# Sequence changes in a nanobody designed against a halobacterial output domain

The target was a halobacterial output domain-containing protein from *Natrarchaeobius*.

Target sequence: MGPGESTTVTIVQEISDRDGVRPTDLEPPLYEVVDTEALDALFRSSGDDTDTATVRLEFTYRGYTVSVTGPQEVEIEPTRRSAESSSD

Starting nanobody (numbered sequentially along the chain): EVQLVESGGGLVQPGGSLRLSCAASGSTFSAYIKAWYRQAPGKGRELVAGIFSGGAIAYADSVKGRFTISRDNAKNTLYLQMNSLRPEDTAVYYCAFGSRESRDFYNPAYWGQGTLVTVSS

Structure prediction before any mutation:
Amino acid sequence: MGPGESTTVTIVQEISDRDGVRPTDLEPPLYEVVDTEALDALFRSSGDDTDTATVRLEFTYRGYTVSVTGPQEVEIEPTRRSAESSSD
Amino acid sequence: EVQLVESGGGLVQPGGSLRLSCAASGSTFSAYIKAWYRQAPGKGRELVAGIFSGGAIAYADSVKGRFTISRDNAKNTLYLQMNSLRPEDTAVYYCAFGSRESRDFYNPAYWGQGTLVTVSS
Repeated sequence: MGPGESTTVTIVQEISDRDGVRPTDLEPPLYEVVDTEALDALFRSSGDDTDTATVRLEFTYRGYTVSVTGPQEVEIEPTRRSAESSSD
Repeated sequence: EVQLVESGGGLVQPGGSLRLSCAASGSTFSAYIKAWYRQAPGKGRELVAGIFSGGAIAYADSVKGRFTISRDNAKNTLYLQMNSLRPEDTAVYYCAFGSRESRDFYNPAYWGQGTLVTVSS
């Protein structure tokens, strides 16, 4: 399943679908908001470290809160709700 | 190149808080991915929290909601605020930076010497 091997592709596809634009037309491009190479590396290899665990990446992009827990486990929610209450 | 010095470790009771600092010297601080790792006795080193050059943040599930990574680009300093500490958080904590060429949280280029955090009654 070649199309699903990149987390950044998944994010771009999901957000372009929600915004009704082509992936190449997203502004700003995702790579200006997050280091897409580092993002893909973070979720590509889960080696035999004690990290059986899920690492969760969160960031804001085009007004969405993007949460990633795996290569194709991407959750996207609008940011402008009461998200700031998550700080303790 | 880049030199990293951690500080802020110590002994704390369960439920307590500590703030770790990682002072960086060398070239452009903001250009690197940056992260905190920890290694408990007899365990492998694990990623605790990471911050991308653009500001995106990742946490291990075991610390999410309790730990906050942050940075001060003007002071070239990375921080880890640790709240609601538990005995299982006991470890040597390391900061680490990637390189300009390799942006992989599982293969950082620069490491600090570590700071011990002990959570015990």

All structures and effects on binding described here were predicted by computation, and none was measured.

## 1. A56L and Y106T

Benchmarked against the parent, the A56L/Y106T mutant ranked far lower for predicted binding. In the parent, CDR2 residue Ala56 had grazed target Val34, Leu57 and Phe59, while CDR3 residue Tyr106 had rested on target Leu42. The mutant could not be placed reliably on the target. Leucine may have crowded the first site, or threonine may have been too short for the second, but the effects could not be separated.

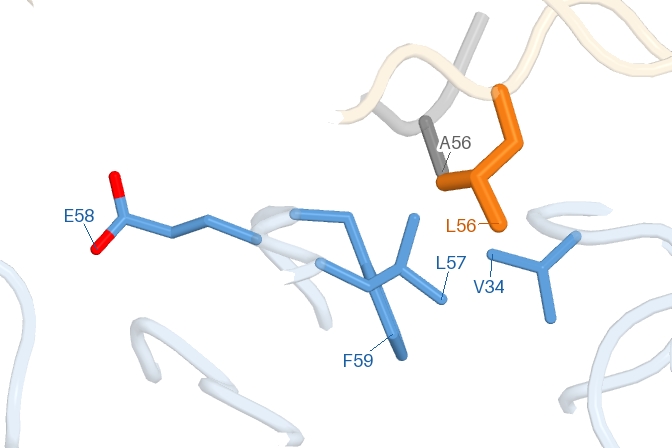
A56L with target Val34, Leu57, Glu58 and Phe59, showing the old side chain in gray, the new one in orange and target residues in blue. Here and below, any dashes link polar atoms that lie close in one sampled model; some don't hold up in repeat predictions, and the text doesn't count them.

## 2. I33S and I57V

The binder bearing I33S and I57V was predicted to underperform the parent by a wide margin. Ile33 in CDR1 had made only marginal contact with target Asp35 and Ala38, as had Ile57 in CDR2 with target Arg56, Leu57 and Glu58. No dependable complex emerged, and such light contacts did not explain so large a loss.

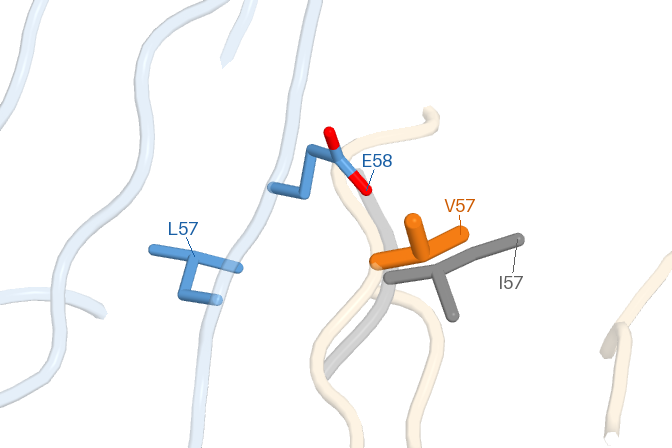
I57V with target Leu57 and Glu58.

## 3. I57T

The predicted binding verdict for I57T was essentially no change. Binder Thr57 formed a backbone-to-backbone hydrogen bond with Glu58 on the target's strand, which isoleucine had only brushed, but this brought no evident benefit. Since this position tolerated a smaller side chain, I33S became the likelier cause of the loss in mutant 2, although it was never tested alone. The parent was retained.

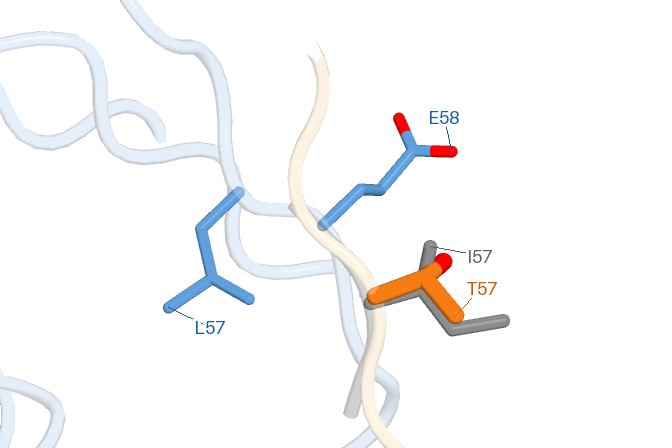
I57T with target Leu57 and Glu58.

## 4. I57H and R103H

The I57H/R103H mutant lost predicted affinity. Binder His57 made the same backbone bond to target Glu58. In CDR3, Arg103 had formed salt bridges with target Asp35 and Glu37, whereas His103 hydrogen-bonded to both and lay against them and Ala38. Binder Asp104 also lost its contact with target Ala41. Histidine is mostly uncharged at neutral pH and might suit this acidic patch less well, but neither change was isolated.

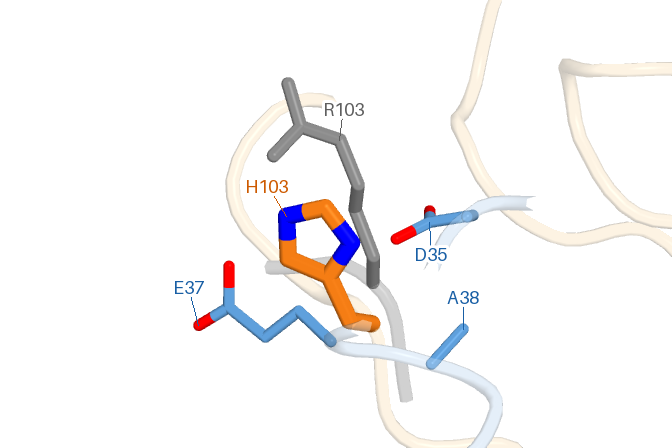
R103H with target Asp35, Glu37 and Ala38.

## 5. F52L and Y106M

With F52L and Y106M engineered in, the binder was expected to be a looser partner for the target. Phe52 in CDR2 had covered a largely hydrophobic surface comprising target Val34, Asp35, Ala38, Leu39, Leu42 and Leu57. Leu52 reached only Ala38, Leu39 and Leu57, and Met106 made no lasting contact in place of the tyrosine's with Leu42. Binder Ala56 settled against target Leu57, while binder Asp104 left target Ala41. Reduced coverage at either former aromatic position could have accounted for the decline.

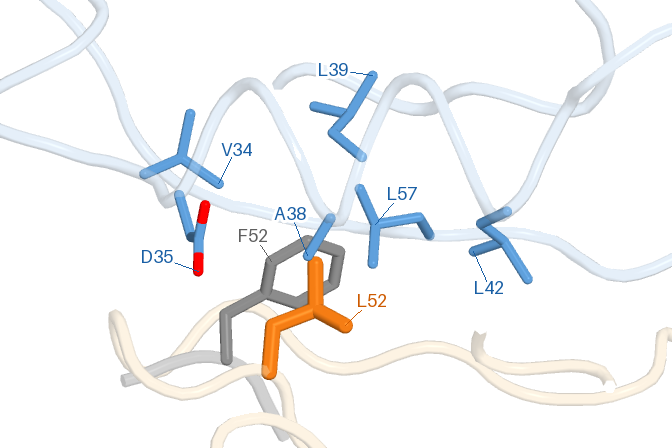
F52L with target Val34, Asp35, Ala38, Leu39, Leu42 and Leu57.

## 6. Y32S and A58F

Compared with the parent, the Y32S/A58F mutant ranked higher for predicted binding. CDR2 residue Ala58 had contacted only target Leu57. Phe58 extended to Leu42 and Val55 as well, spanning nonpolar side chains of the target's helix and strand, while framework Leu47 of the binder gave up its contact with Val55. Neither tyrosine nor serine at CDR1 position 32 engaged the target consistently. The new ring was thus the more plausible source of the gain, though it was not tested separately. Both changes were carried forward.

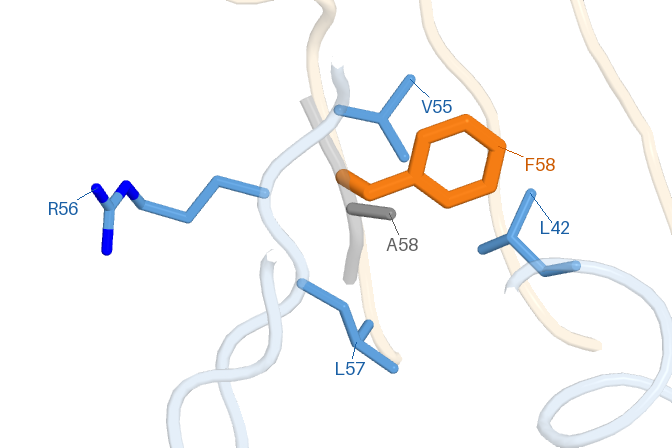
A58F with target Leu42, Val55, Arg56 and Leu57.

## 7. R103G

The binder bearing R103G underperformed the new parent in the prediction. Glycine removed the salt bridges to target Asp35 and Glu37 and left only a glancing contact with Ala38. Binder Asp104 lost its contact with target Ala41, and a new hydrogen bond from binder Tyr106 to the backbone of target Leu42 did not compensate. This single change suggested that a side chain able to engage the acidic patch was useful.

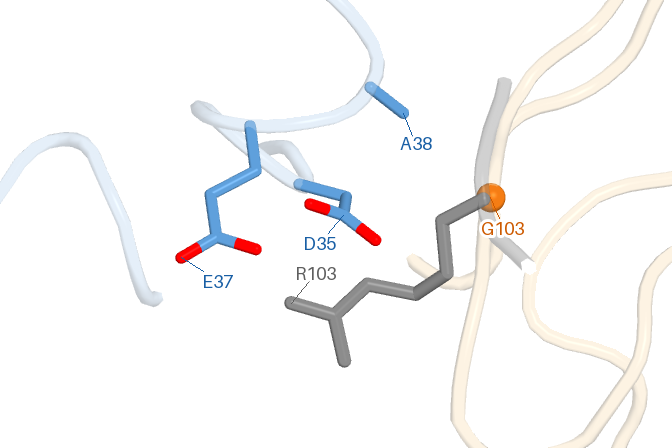
R103G with target Asp35, Glu37 and Ala38.

## 8. I57L and R103H

For I57L with R103H, the computed verdict was that binding held about steady. Binder Leu57 gained the backbone bond to target Glu58. His103 replaced the salt bridges with a hydrogen bond to target Asp35 and packing against Glu37 and Ala38. A full positive charge was therefore apparently dispensable here. The contrast with mutant 4 could have reflected the residue at position 57 or the different parent. Neither change was kept.

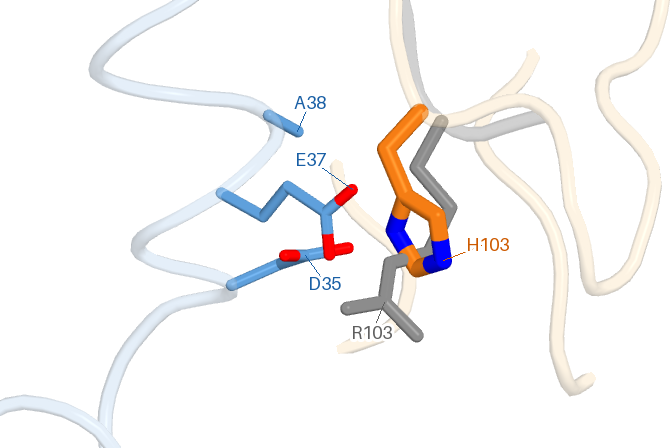
R103H with target Asp35, Glu37 and Ala38.

## 9. G54L

The G54L mutant gained predicted affinity. Gly54 in CDR2 had made no persistent contact, whereas leucine lay against target Val33 and Val34, where a helix gives way to a loop. Burying this previously unused nonpolar surface probably produced the gain. The mutant became the parent.

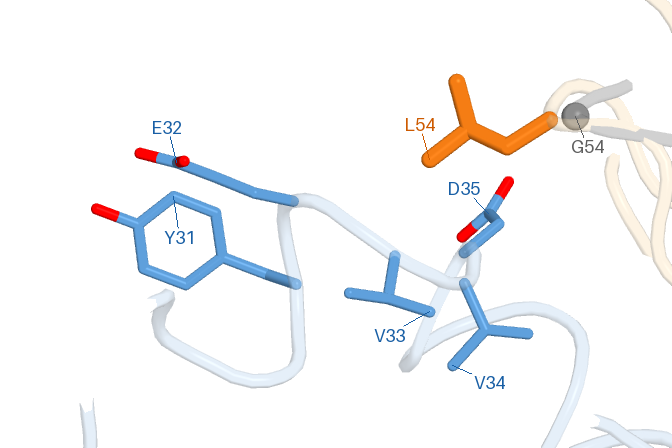
G54L with target Tyr31, Glu32, Val33, Val34 and Asp35.

## 10. R103K

Introducing R103K was expected to leave the binder about as tight a partner as before. Lysine preserved the salt bridges to target Asp35 and Glu37 and added contact with Ala38. Either long, positively charged side chain appeared to suit the site, and Arg103 was retained.

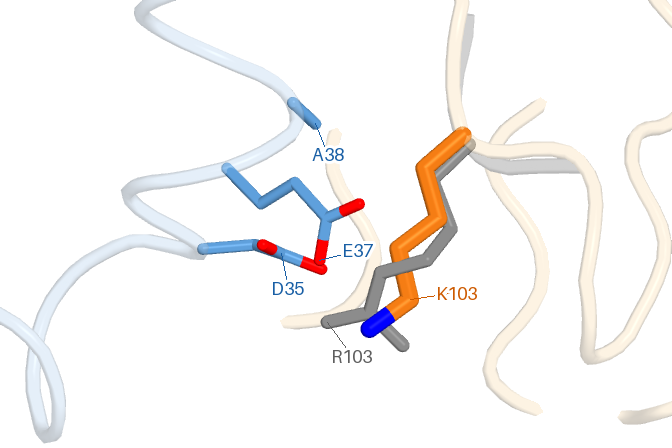
R103K with target Asp35, Glu37 and Ala38.

## 11. R103H and F105L

Set against the parent, the R103H/F105L mutant ranked much lower for predicted binding. His103 no longer engaged target Asp35 or Glu37 and merely skimmed Ala41. Also in CDR3, Phe105 had packed against target Leu42, but Leu105 had no stable contact. Because His103 had been tolerated in mutant 8, loss of the ring was the stronger suspect, although the changes may have acted together.

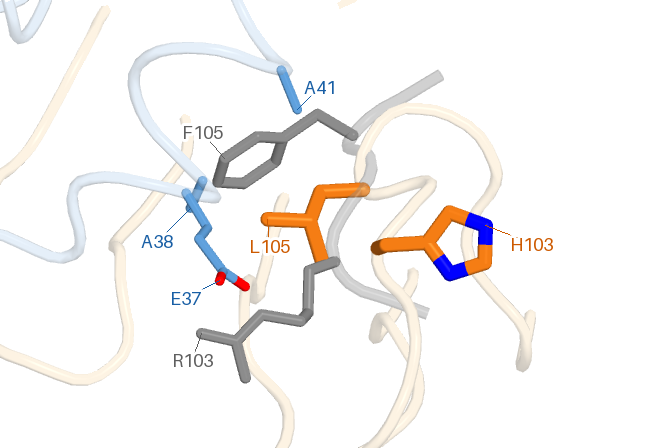
R103H and F105L with target Glu37, Ala38 and Ala41, with the old binder superimposed on the new pose.

## 12. I57N

The binder bearing I57N was modelled as underperforming the parent. Like isoleucine, asparagine made only faint contact with target Arg56, Leu57 and Glu58, so the contacts offered no explanation. Its lower preference for strand conformations, relative to isoleucine or threonine, may have mattered.

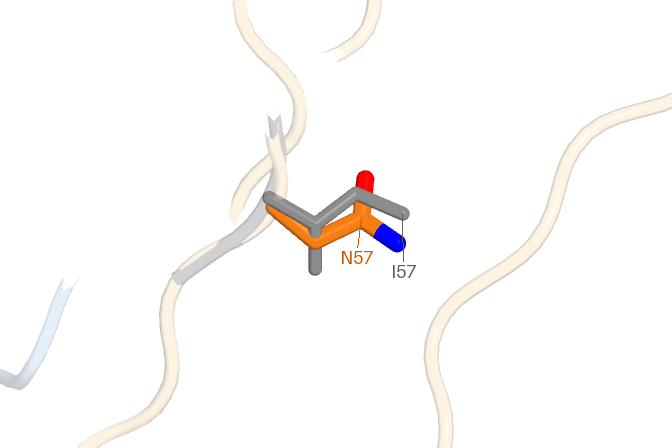
I57N, with no target residue near enough to be drawn.

## 13. F58H and Y106V

The predicted verdict for F58H with Y106V was greatly worsened binding. Binder Phe58 had contacted target Leu42, Val55 and Leu57, and binder Tyr106 had also leaned on Leu42. The mutant yielded no trustworthy binding arrangement. A more polar ring at position 58 and a short side chain at 106 could each have weakened the packing around Leu42.

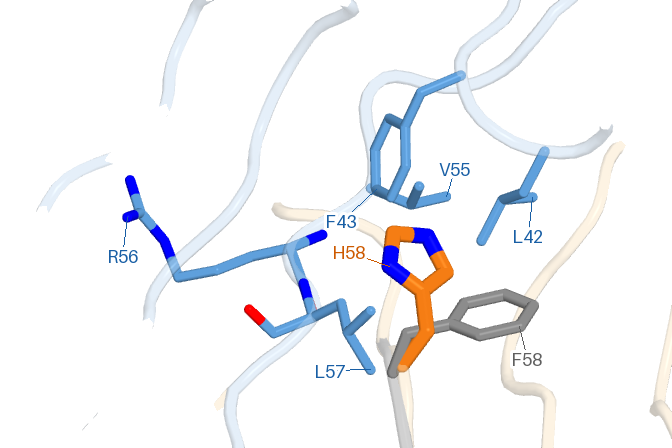
F58H with target Leu42, Phe43, Val55, Arg56 and Leu57, with the mutant superimposed on the parent's pose.

## 14. Y106F

The Y106F mutant lost affinity in the prediction. Binder Phe106 kept the contact with target Leu42 and added one with Thr50, so lost packing did not explain the result. Only the hydroxyl had been removed, which implied a role for that group, although it made no steady hydrogen bond to the target in the parent.

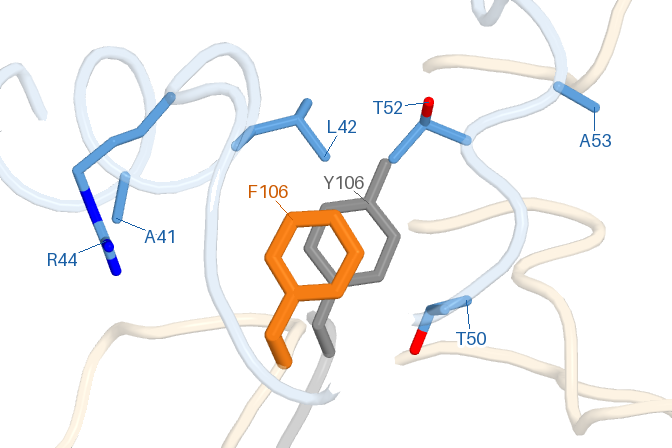
Y106F with target Ala41, Leu42, Arg44, Thr50, Thr52 and Ala53.

## 15. F29N and A56P

With F29N and A56P in place, the binder was expected to be a tighter partner. Binder Pro56 packed against target Val34 and Phe59, which alanine had only grazed, and binder Leu54 gained contact with target Glu32. CDR1 position 29 made no sustained contact before or after. The compact proline ring may have filled the site and stiffened CDR2, though a contribution from F29N could not be excluded. Both changes were carried forward.

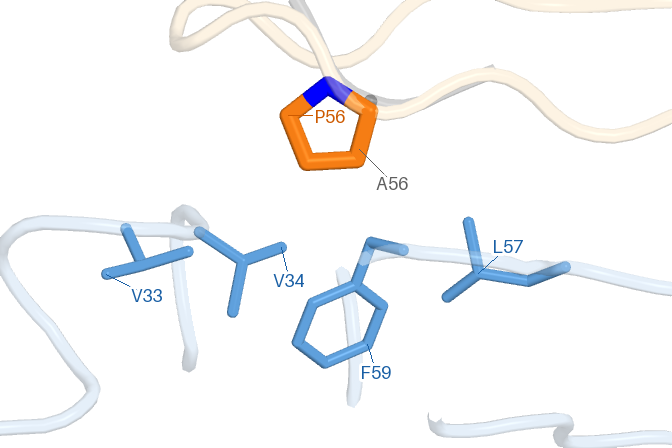
A56P with target Val33, Val34, Leu57 and Phe59.

## 16. F52Y and S53N

Benchmarked against the parent, the F52Y/S53N mutant ranked far lower for predicted binding. Binder Phe52 had sat among target Val34, Ala38, Leu39, Leu42 and Leu57, while its CDR2 neighbour Ser53 had lightly touched target Asp35. No convincing complex was obtained. Burying a hydroxyl in such nonpolar surroundings would probably be costly, but the larger Asn53 may also have interfered. The parent was retained.

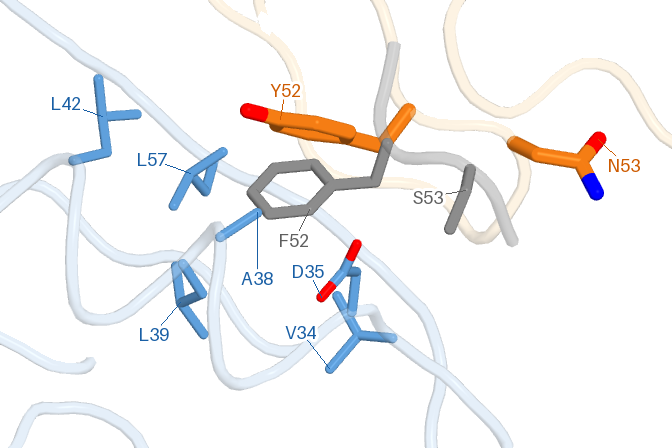
F52Y and S53N with target Val34, Asp35, Ala38, Leu39, Leu42 and Leu57.

## Final design

The best design was mutant 15, which carried F29N, Y32S, G54L, A56P and A58F. It ranked far above the starting nanobody for predicted binding, and its interface was modelled with confidence.

Final sequence: EVQLVESGGGLVQPGGSLRLSCAASGSTNSASIKAWYRQAPGKGRELVAGIFSLGPIFYADSVKGRFTISRDNAKNTLYLQMNSLRPEDTAVYYCAFGSRESRDFYNPAYWGQGTLVTVSS

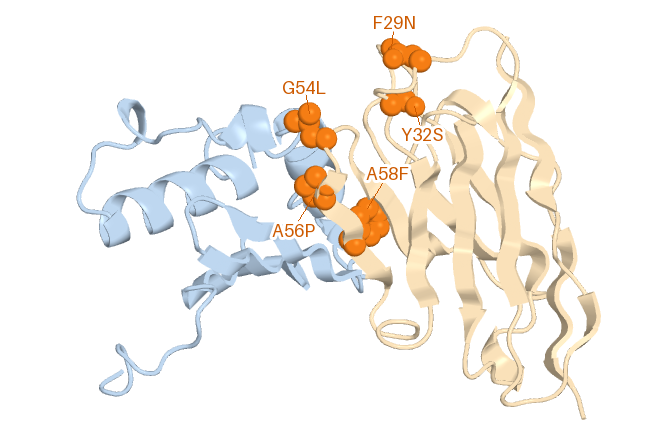
The final complex, with the target in pale blue, the binder in pale orange and side chains that differ from the start as orange spheres.

## What the predictions favored

The predictions favored broad nonpolar coverage of the target by CDR2. Binder Phe52 lay against target Val34, Ala38, Leu39, Leu42 and Leu57, and Phe58 joined Leu42 to Val55 and Leu57. Leu54 extended the interface over target Glu32 to Val34, and the compact Pro56 met Val34 and Phe59. Of the improving changes, only G54L was tested alone.

Along the target's strand, binder Tyr59 and Asp61 made backbone hydrogen bonds with Arg56 and Thr54, respectively, and binder Lys64 rested on Arg56. These binder positions were never varied. Mutants with an extra backbone bond from position 57 showed no predicted advantage.

In CDR3, the predictions favored arginine or lysine at position 103, facing target Asp35 and Glu37, while histidine gave mixed results. They also favored keeping Phe105 and Tyr106 against target Leu42. Binder Asp104 contacted target Ala41 and formed a salt bridge with Arg44.

The single changes to avoid were I57N, R103G and Y106F. Every paired change that replaced Ile33, Phe52, Phe58, Phe105 or Tyr106, or placed leucine at position 56, also lowered predicted binding, although the individual contributions remained unresolved.